The binder covers a mostly helical surface near the C-terminus of the target, where acidic side chains sit among hydrophobic ones. The target is ribonuclease Z from Flavobacterium, possibly just one domain of it, and the binder is a 117-residue nanobody. The structures here are models, so every effect on binding is computed rather than measured.

Target sequence: MKVEAHGHTNILKDTQGDLTAFIMKVSHEHKSFSDKNLVVDLSAHQSLTKKHLIEFTPLCRMHSKGKKSFVIVCENVNFTEMPKELVVVPTRQEALDLIEMDEIERDLGF

Starting nanobody: QVQLQESGGGLVQAGGSLRLSCAASGSLDDIWYIGWYRQAPGKQRELVAVIARRFTIYADSVKGRFTISRDNAKNTVYLQMDSLRPEDTAVYYCNAVLRSNRDPKYWGQGTQVTVSS

Structure prediction before any mutation:
Amino acid sequence: MKVEAHGHTNILKDTQGDLTAFIMKVSHEHKSFSDKNLVVDLSAHQSLTKKHLIEFTPLCRMHSKGKKSFVIVCENVNFTEMPKELVVVPTRQEALDLIEMDEIERDLGF
Amino acid sequence: QVQLQESGGGLVQAGGSLRLSCAASGSLDDIWYIGWYRQAPGKQRELVAVIARRFTIYADSVKGRFTISRDNAKNTVYLQMDSLRPEDTAVYYCNAVLRSNRDPKYWGQGTQVTVSS
């Protein structure tokens, strides 16, 4: 797992190709990430489906308790079919832009 | 530090238009977002619109009637107010928040907008 810091956001990238193991690792170590927004970068994965992405739902719920954003980067999925609680965008830049909007909305009291 | 100066307020008839300006000076590279707020007599100050680097936010009461925009060459943020109503009557303030230090918010002195029937 690769971790890149971007100010108030950590970008987590799976380096081993096993999503279940990746989710379990991030969930187990979640206390280390709970104070920042998270981007889960799945852009190296070519064949992900809605069924794969739904496995992130427990991790997303756990992270949202801390009032921090949780955004998944993944191309080639139908974004409109995702559960409302899973935010999926096609690129890192879109994830970072969305997180900036979330942070400003939180600062404004939304 | 940032200094803000509002201008463009005045008296206008209902259905009319007005453009407010918020000129910014000082440490401009560190601005995270600029917002317009308004306060009518006897009411709490309320958010009207916000402009950040890549998006804008509008209060529901002004969506479709007001437009926030920026001229980076002049370091000025505008609030174009169309289809004005008497309930838009207020003192309008611009506000800046810095990325490096979000707690001290910087406010202008305000400009009065009065919308008559």

Numbering runs sequentially along each chain and follows no antibody scheme. Each variant is built on and compared with the best design so far, called the template. Changes are always in the binder, and they carry forward only where stated.

For R54Y and F55L in CDR2, the prediction is weakened binding relative to the starting template. The binder's Arg54 forms a salt bridge with the target's Asp97, whereas tyrosine only rests against it. Leu55 keeps the phenylalanine's contacts with target Met101 and Ile104 but no longer reaches Glu100. Either loss could matter, and a new contact between binder Arg102 and target His8 does not make up the difference.

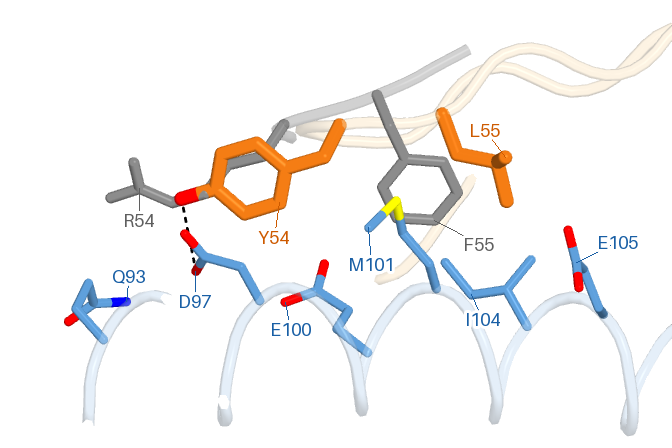
R54Y and F55L near target Asp97, Glu100, Met101 and Ile104, with old side chains gray, new ones orange and target residues blue. Here and below, any dashes link polar atoms that lie close in one sampled model; the description keeps to bonds found in a majority of the models.

Introducing Y33R in CDR1 and R102Y in CDR3 is predicted to lower binding sharply. In the template, Tyr33 lies against the target's Ile104 and Leu108 and hydrogen-bonds to its Asp107, while Arg102 pairs with target Glu103. The variant has no reliable docked position, so its contacts cannot be read. Plausibly, it suffers from putting a charge beside hydrophobic residues while removing one that has a partner.

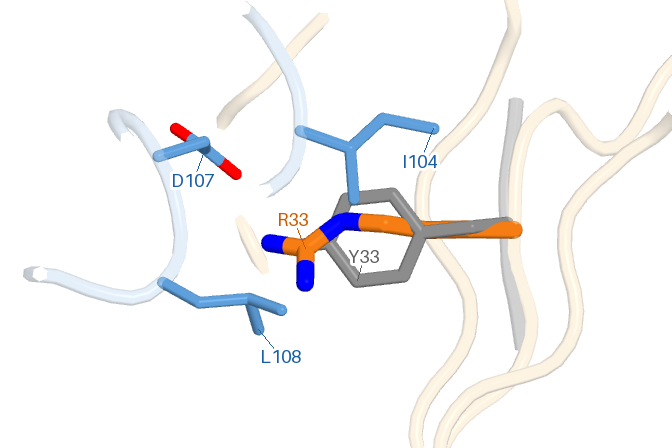
Y33R laid onto the template's pose, beside target Ile104, Asp107 and Leu108.

If W32K in CDR1 and V97R in CDR3 are introduced, binding is expected to weaken greatly. The binder's Trp32 covers target Glu103, Ile104 and Asp107, and its Val97 just grazes Asp107. Positive charges might seem suited to these acids, but modelling cannot place the variant with any certainty. Losing the broad ring or crowding in an arginine could each be responsible.

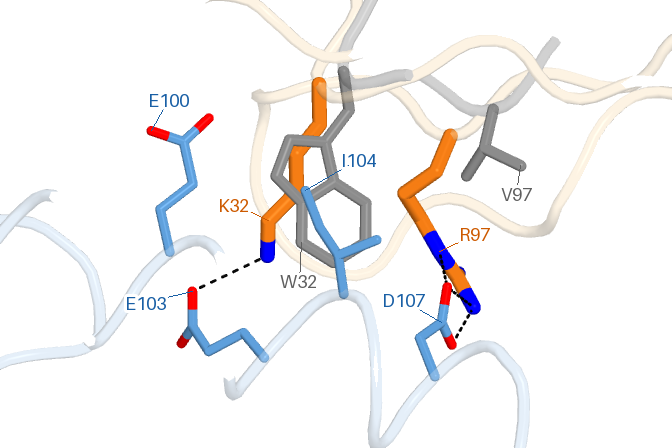
W32K and V97R with target Glu100, Glu103, Ile104 and Asp107.

With W32R and the CDR2 change I57L, predicted binding falls far below the template's. Binder Ile57 makes only glancing contact with target Ile104, Glu105, Leu108 and Phe110, and leucine is a conservative replacement. Again no dependable pose emerges. Suspicion falls on exchanging the ring at 32 for a flexible cation, though neither change is tested alone.

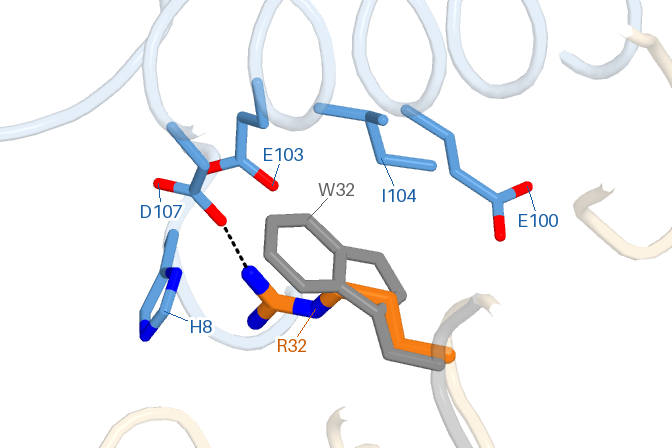
W32R with target His8, Glu100, Glu103, Ile104 and Asp107.

Introducing W32Y with V50I in CDR2 is expected to lower binding. Tyr32 touches the target's Glu100 and hydrogen-bonds to Glu103, giving up the tryptophan's contacts with Ile104 and Asp107. Ile50 meets target Leu108 just as valine does. Elsewhere, binder Tyr33 leaves Leu108, binder Lys105 loses its salt bridge to Asp107, and binder Arg102 comes near the like-charged target Lys68. These disturbances may outweigh the new hydrogen bond.

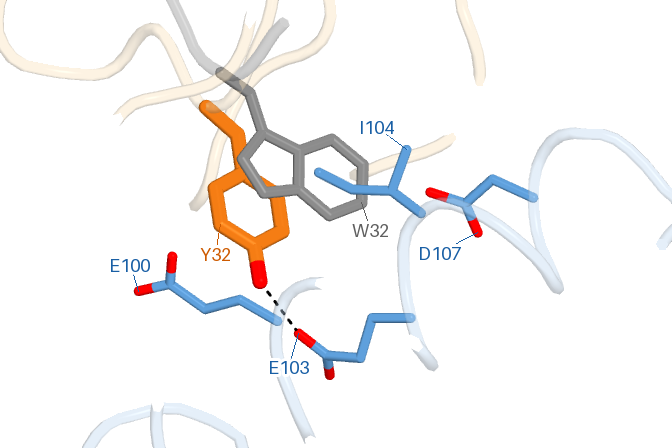
W32Y with target Glu100, Glu103, Ile104 and Asp107.

If Y33S and F55Y are introduced, modelled binding drops steeply, and the complex has no trustworthy arrangement. Serine keeps a hydroxyl at 33 but is probably too short to reach the target's Asp107 or cover Ile104 and Leu108. Tyrosine at 55 adds a polar tip to a ring lying against target Glu100, Met101 and Ile104. The two effects cannot be separated.

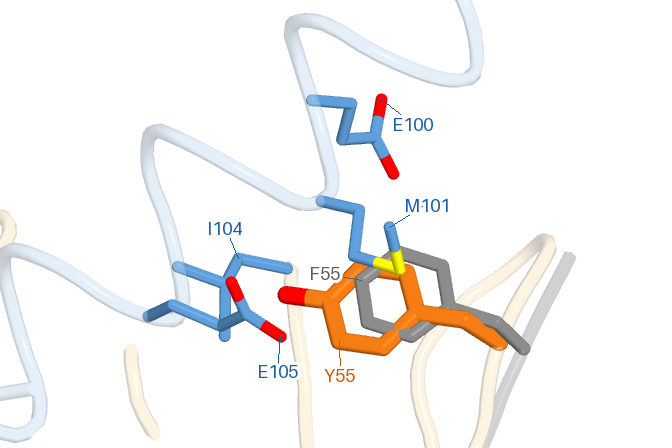
F55Y laid onto the template's pose, beside target Glu100, Met101, Ile104 and Glu105.

For F55N with R99D in CDR3, the prediction is improved binding. Asn55 stays against the target's Met101 and leaves Ile104, while hydrogen-bonding to the backbone of Asp97 and, through both side chain and backbone, to Glu100. Asp99 gives up the arginine's salt bridge with Glu100 and makes a backbone hydrogen bond to target His8.

Binder Val50 slips away from target Leu108, but other CDR2 residues close in: Ala52 touches Glu100, the Arg53 backbone hydrogen-bonds to it, and Arg54 reaches target Leu96. A small polar residue at 55 seems to let the loop settle on the helix, although the credit belongs to the pair. Both changes enter the template.

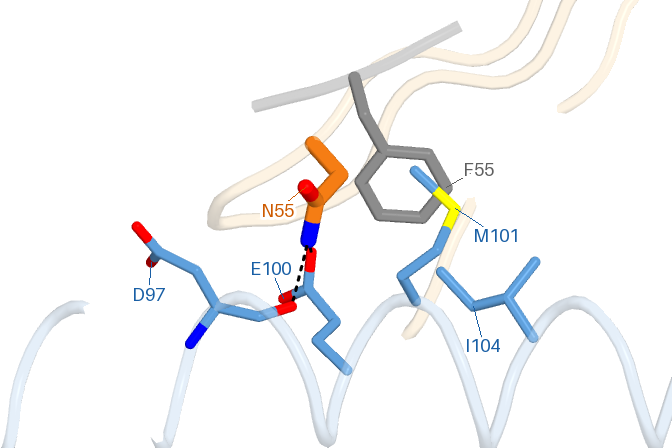
F55N with target Asp97, Glu100, Met101 and Ile104.

Introducing Y33F is predicted to lower binding substantially. The ring still touches the target's Ile104, but the hydrogen bond to Asp107 and the contact with Leu108 are gone. Only a hydroxyl has been removed, which suggests that its bond to the aspartate is an important anchor and may also position the ring.

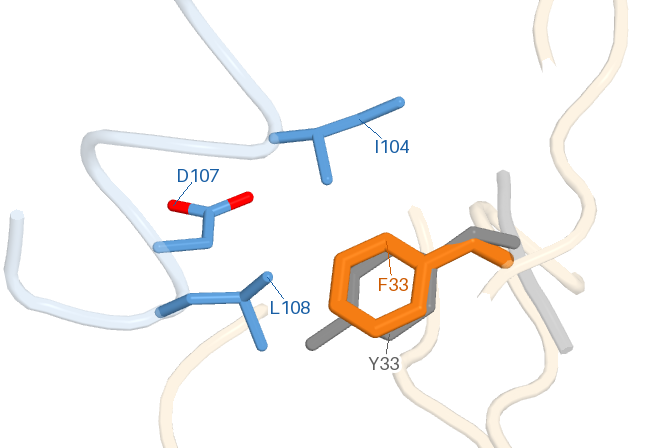
Y33F with target Ile104, Asp107 and Leu108.

If R54P and N55V are introduced, binding is expected to become much weaker. The template's Arg54 lies along target Leu96, Asp97 and Glu100, with a salt bridge to Asp97 and a backbone hydrogen bond to Glu100. Proline has neither a charge nor a backbone NH, and valine lacks the hydrogen-bonding amide of Asn55. The model finds no convincing placement, consistent with dismantling this polar network.

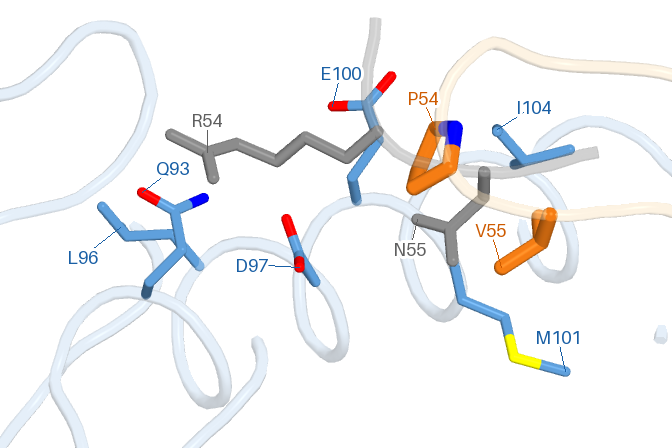
R54P and N55V with target Gln93, Leu96, Asp97, Glu100, Met101 and Ile104.

With W32K and R54Y together, predicted binding is greatly weakened. Lys32 touches the target's Glu103 and forms a salt bridge with Asp107, but abandons Ile104. Tyr54 keeps the backbone bond to target Glu100 and extends to Gln93, yet cannot pair charges with Asp97. Binder Tyr33 also loses Leu108, and binder Arg102 loses both His8 and Glu103. A new salt bridge evidently need not repay the contacts lost around it.

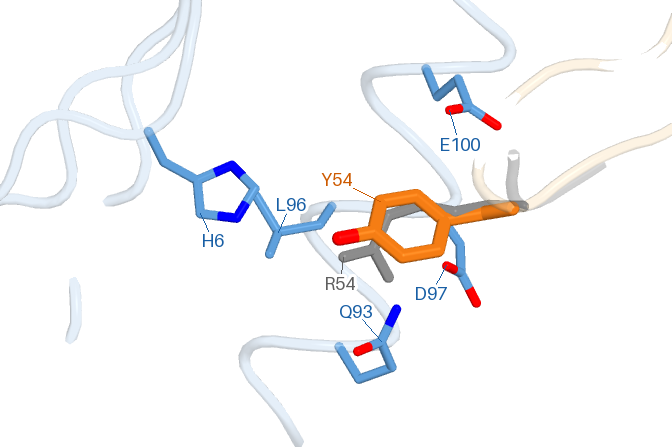
R54Y with target Gln93, Leu96, Asp97 and Glu100.

Introducing R102K is expected to lower binding markedly. The binder's Arg102 rests against target His8 and forms a salt bridge with Glu103, whereas lysine holds no lasting contact with the target. Since the charge is the same, the position probably depends on arginine's longer reach and its flat guanidinium group, which can donate hydrogen bonds in several directions.

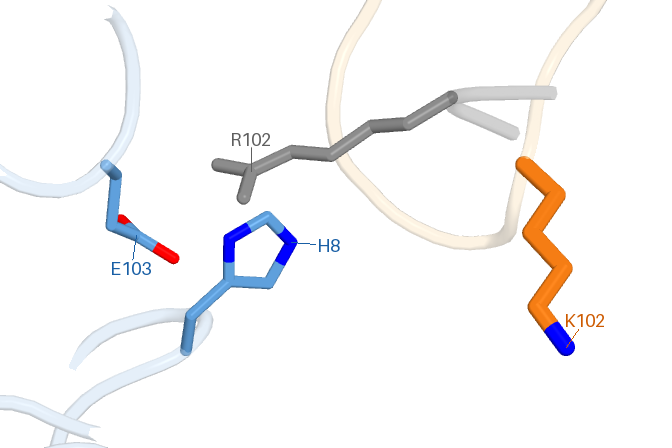
R102K with target His8 and Glu103.

If N55D is introduced, binding is predicted to weaken. Aspartate still touches the target's Met101 but loses the hydrogen bonds to Asp97 and Glu100. Binder Ala52 and Arg53 let go of Glu100 and Arg54 leaves Leu96, although Val50 regains Leu108. Aspartate is close to asparagine in shape, so the likely trouble is that it replaces a hydrogen-bond donor with a negative charge beside target acids.

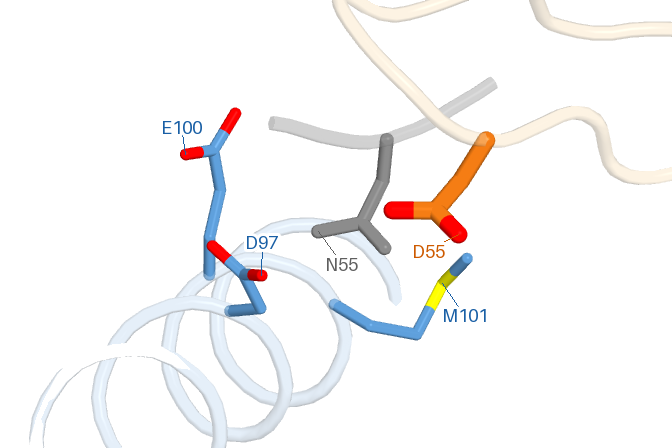
N55D with target Asp97, Glu100 and Met101.

For R53Y and R54V, the computed result is far weaker binding, with no credible docked structure. Both of the template's arginines hydrogen-bond to target Glu100 through their backbones, and Arg54 also pairs with Asp97. Backbone bonds can survive a substitution, but branched valine may alter the loop's shape. The variant also removes positive charge facing an acidic surface.

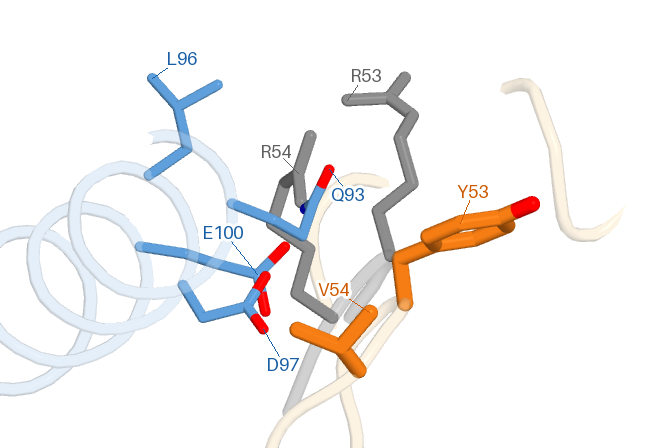
R53Y and R54V with target Gln93, Leu96, Asp97 and Glu100.

Introducing W32F is predicted to raise binding. The smaller ring sits against the target's Glu100 and Glu103, releasing Ile104 and Asp107. Binder Arg102 now lies against Asp107 and forms a salt bridge with it, though it leaves His8, and binder Tyr33 leaves Leu108. Phenylalanine may keep a useful aromatic surface while making room for the arginine. The earlier Tyr32 variant has a similar ring, but its hydroxyl, accompanying change and different template prevent a direct comparison. W32F joins the template.

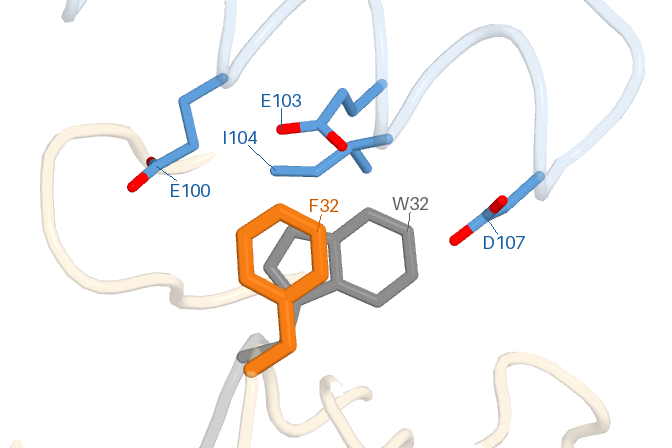
W32F with target Glu100, Glu103, Ile104 and Asp107.

If I57M is introduced, modelled binding stays about the same. In this template, Ile57 touches the target's Met101 and Ile104. Methionine keeps both and also reaches target Phe110, but that contact at the chain's end brings no clear benefit. The position appears to accept either hydrophobic side chain, and the template keeps isoleucine.

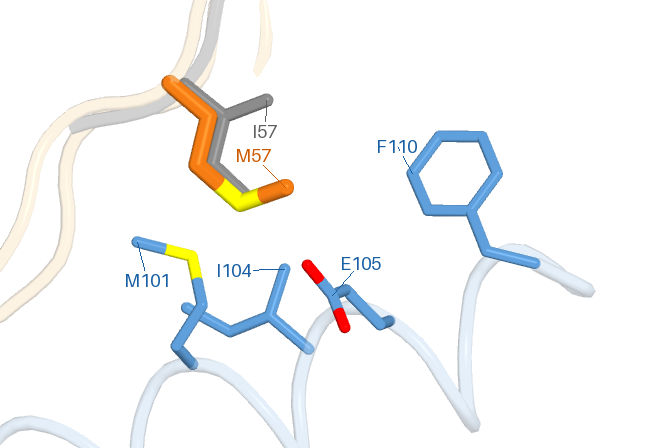
I57M with target Met101, Ile104, Glu105 and Phe110.

With Y33F and D99S, predicted binding is much poorer than the template's. Phe33 touches target Ile104, Asp107 and Leu108, and binder Phe32 gains Ile104, but the hydrogen bond to Asp107 is missing. Ser99 retains the backbone bond to target His8 while losing the aspartate's packing against it. The result agrees with Y33F alone, suggesting that extra packing cannot replace the hydroxyl, and leaves the effect of D99S unresolved.

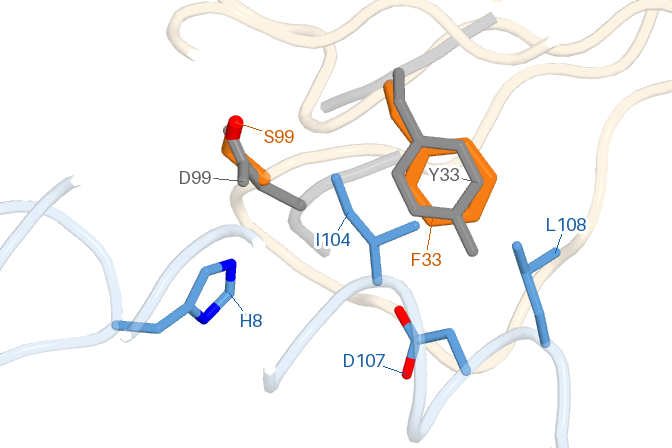
Y33F and D99S with target His8, Ile104, Asp107 and Leu108.

Introducing V50L with S100E in CDR3 is expected to raise binding. Val50 only skims the target's Ile104 and Leu108, while the longer leucine settles against both. The binder's residue 100 has no persistent target contact as serine or glutamate. Binder Phe32 shifts from target Glu100 to Ile104, Tyr33 leaves Ile104, and Arg102 regains His8 while packing less against Asp107. Better filling of the hydrophobic patch is the simplest explanation, but an indirect effect of S100E remains possible. Both changes carry forward.

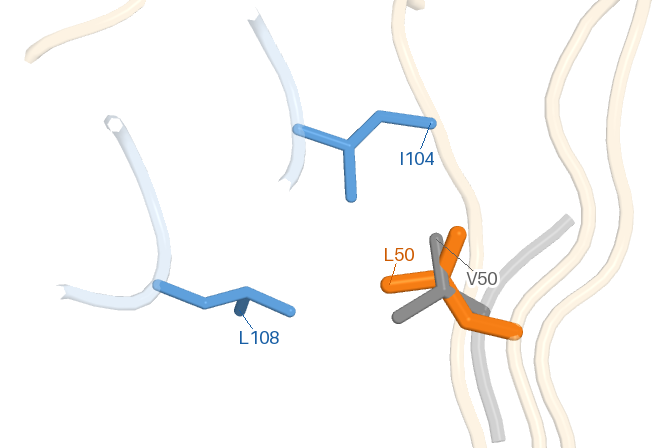
V50L with target Ile104 and Leu108.

If L50R is introduced, binding is predicted to weaken severely, and the binder can no longer be placed reliably. The template's Leu50 lies against target Ile104 and Leu108. An arginine there would probably bury a bulky charged group against nonpolar side chains, however acidic the surrounding surface is.

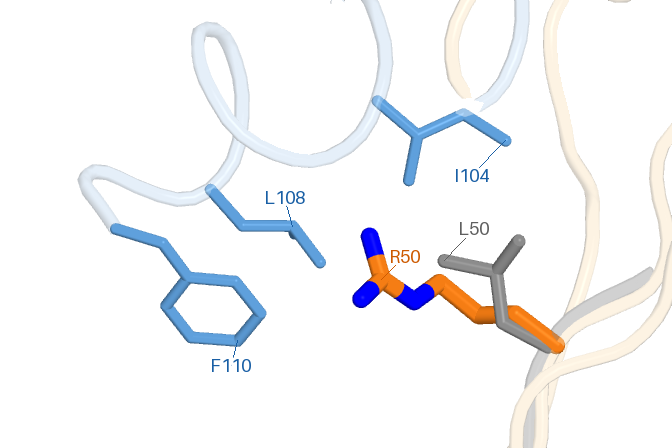
L50R laid onto the template's pose, beside target Ile104, Leu108 and Phe110.

The best design overall carries W32F, V50L, F55N, R99D and S100E. Its predicted binding is far better than that of the starting nanobody, and its interface is modelled with confidence.

Final nanobody: QVQLQESGGGLVQAGGSLRLSCAASGSLDDIFYIGWYRQAPGKQRELVALIARRNTIYADSVKGRFTISRDNAKNTVYLQMDSLRPEDTAVYYCNAVLDENRDPKYWGQGTQVTVSS

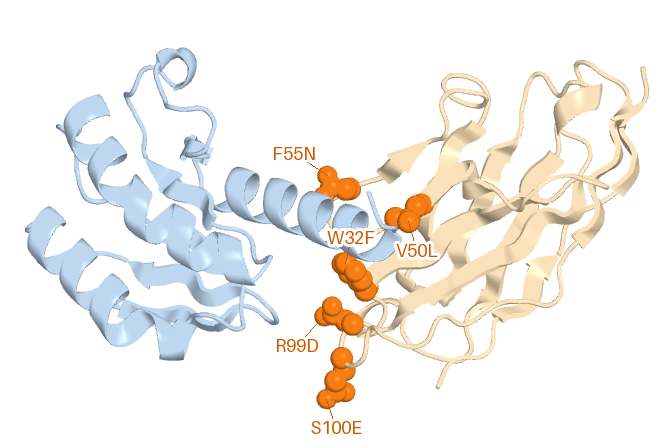
The whole final complex, with the target pale blue, the binder pale orange and side chains that differ from the start as orange spheres.

Against this target, the predictions favor precisely placed polar partners for the acids and nonpolar cover for the hydrophobic residues between them. The clearest preferences are for binder Tyr33, whose hydroxyl bonds to target Asp107, binder Arg102, which spans target His8 and Glu103, and binder Asn55, a small neutral donor beside target Asp97 and Glu100. The favored design also keeps Arg54 and Lys105 paired with the target's Asp97 and Asp107, with backbone bonds from CDR2 to target Glu100 and from Asp99 to His8, though these are not tested in isolation.

For nonpolar contact, the models favor binder phenylalanine at 32 against target Glu103 and Ile104, leucine at 50 against Ile104 and Leu108, and isoleucine or methionine at 57 beside Met101. They argue against removing the hydroxyl at 33, substituting lysine at 102, or placing an acid at 55 or arginine at 50. Variants that replace Arg54 or put a cation at 32 also fare poorly, always alongside another change. Positive charge appears useful where it can reach an acid without displacing the packing around it.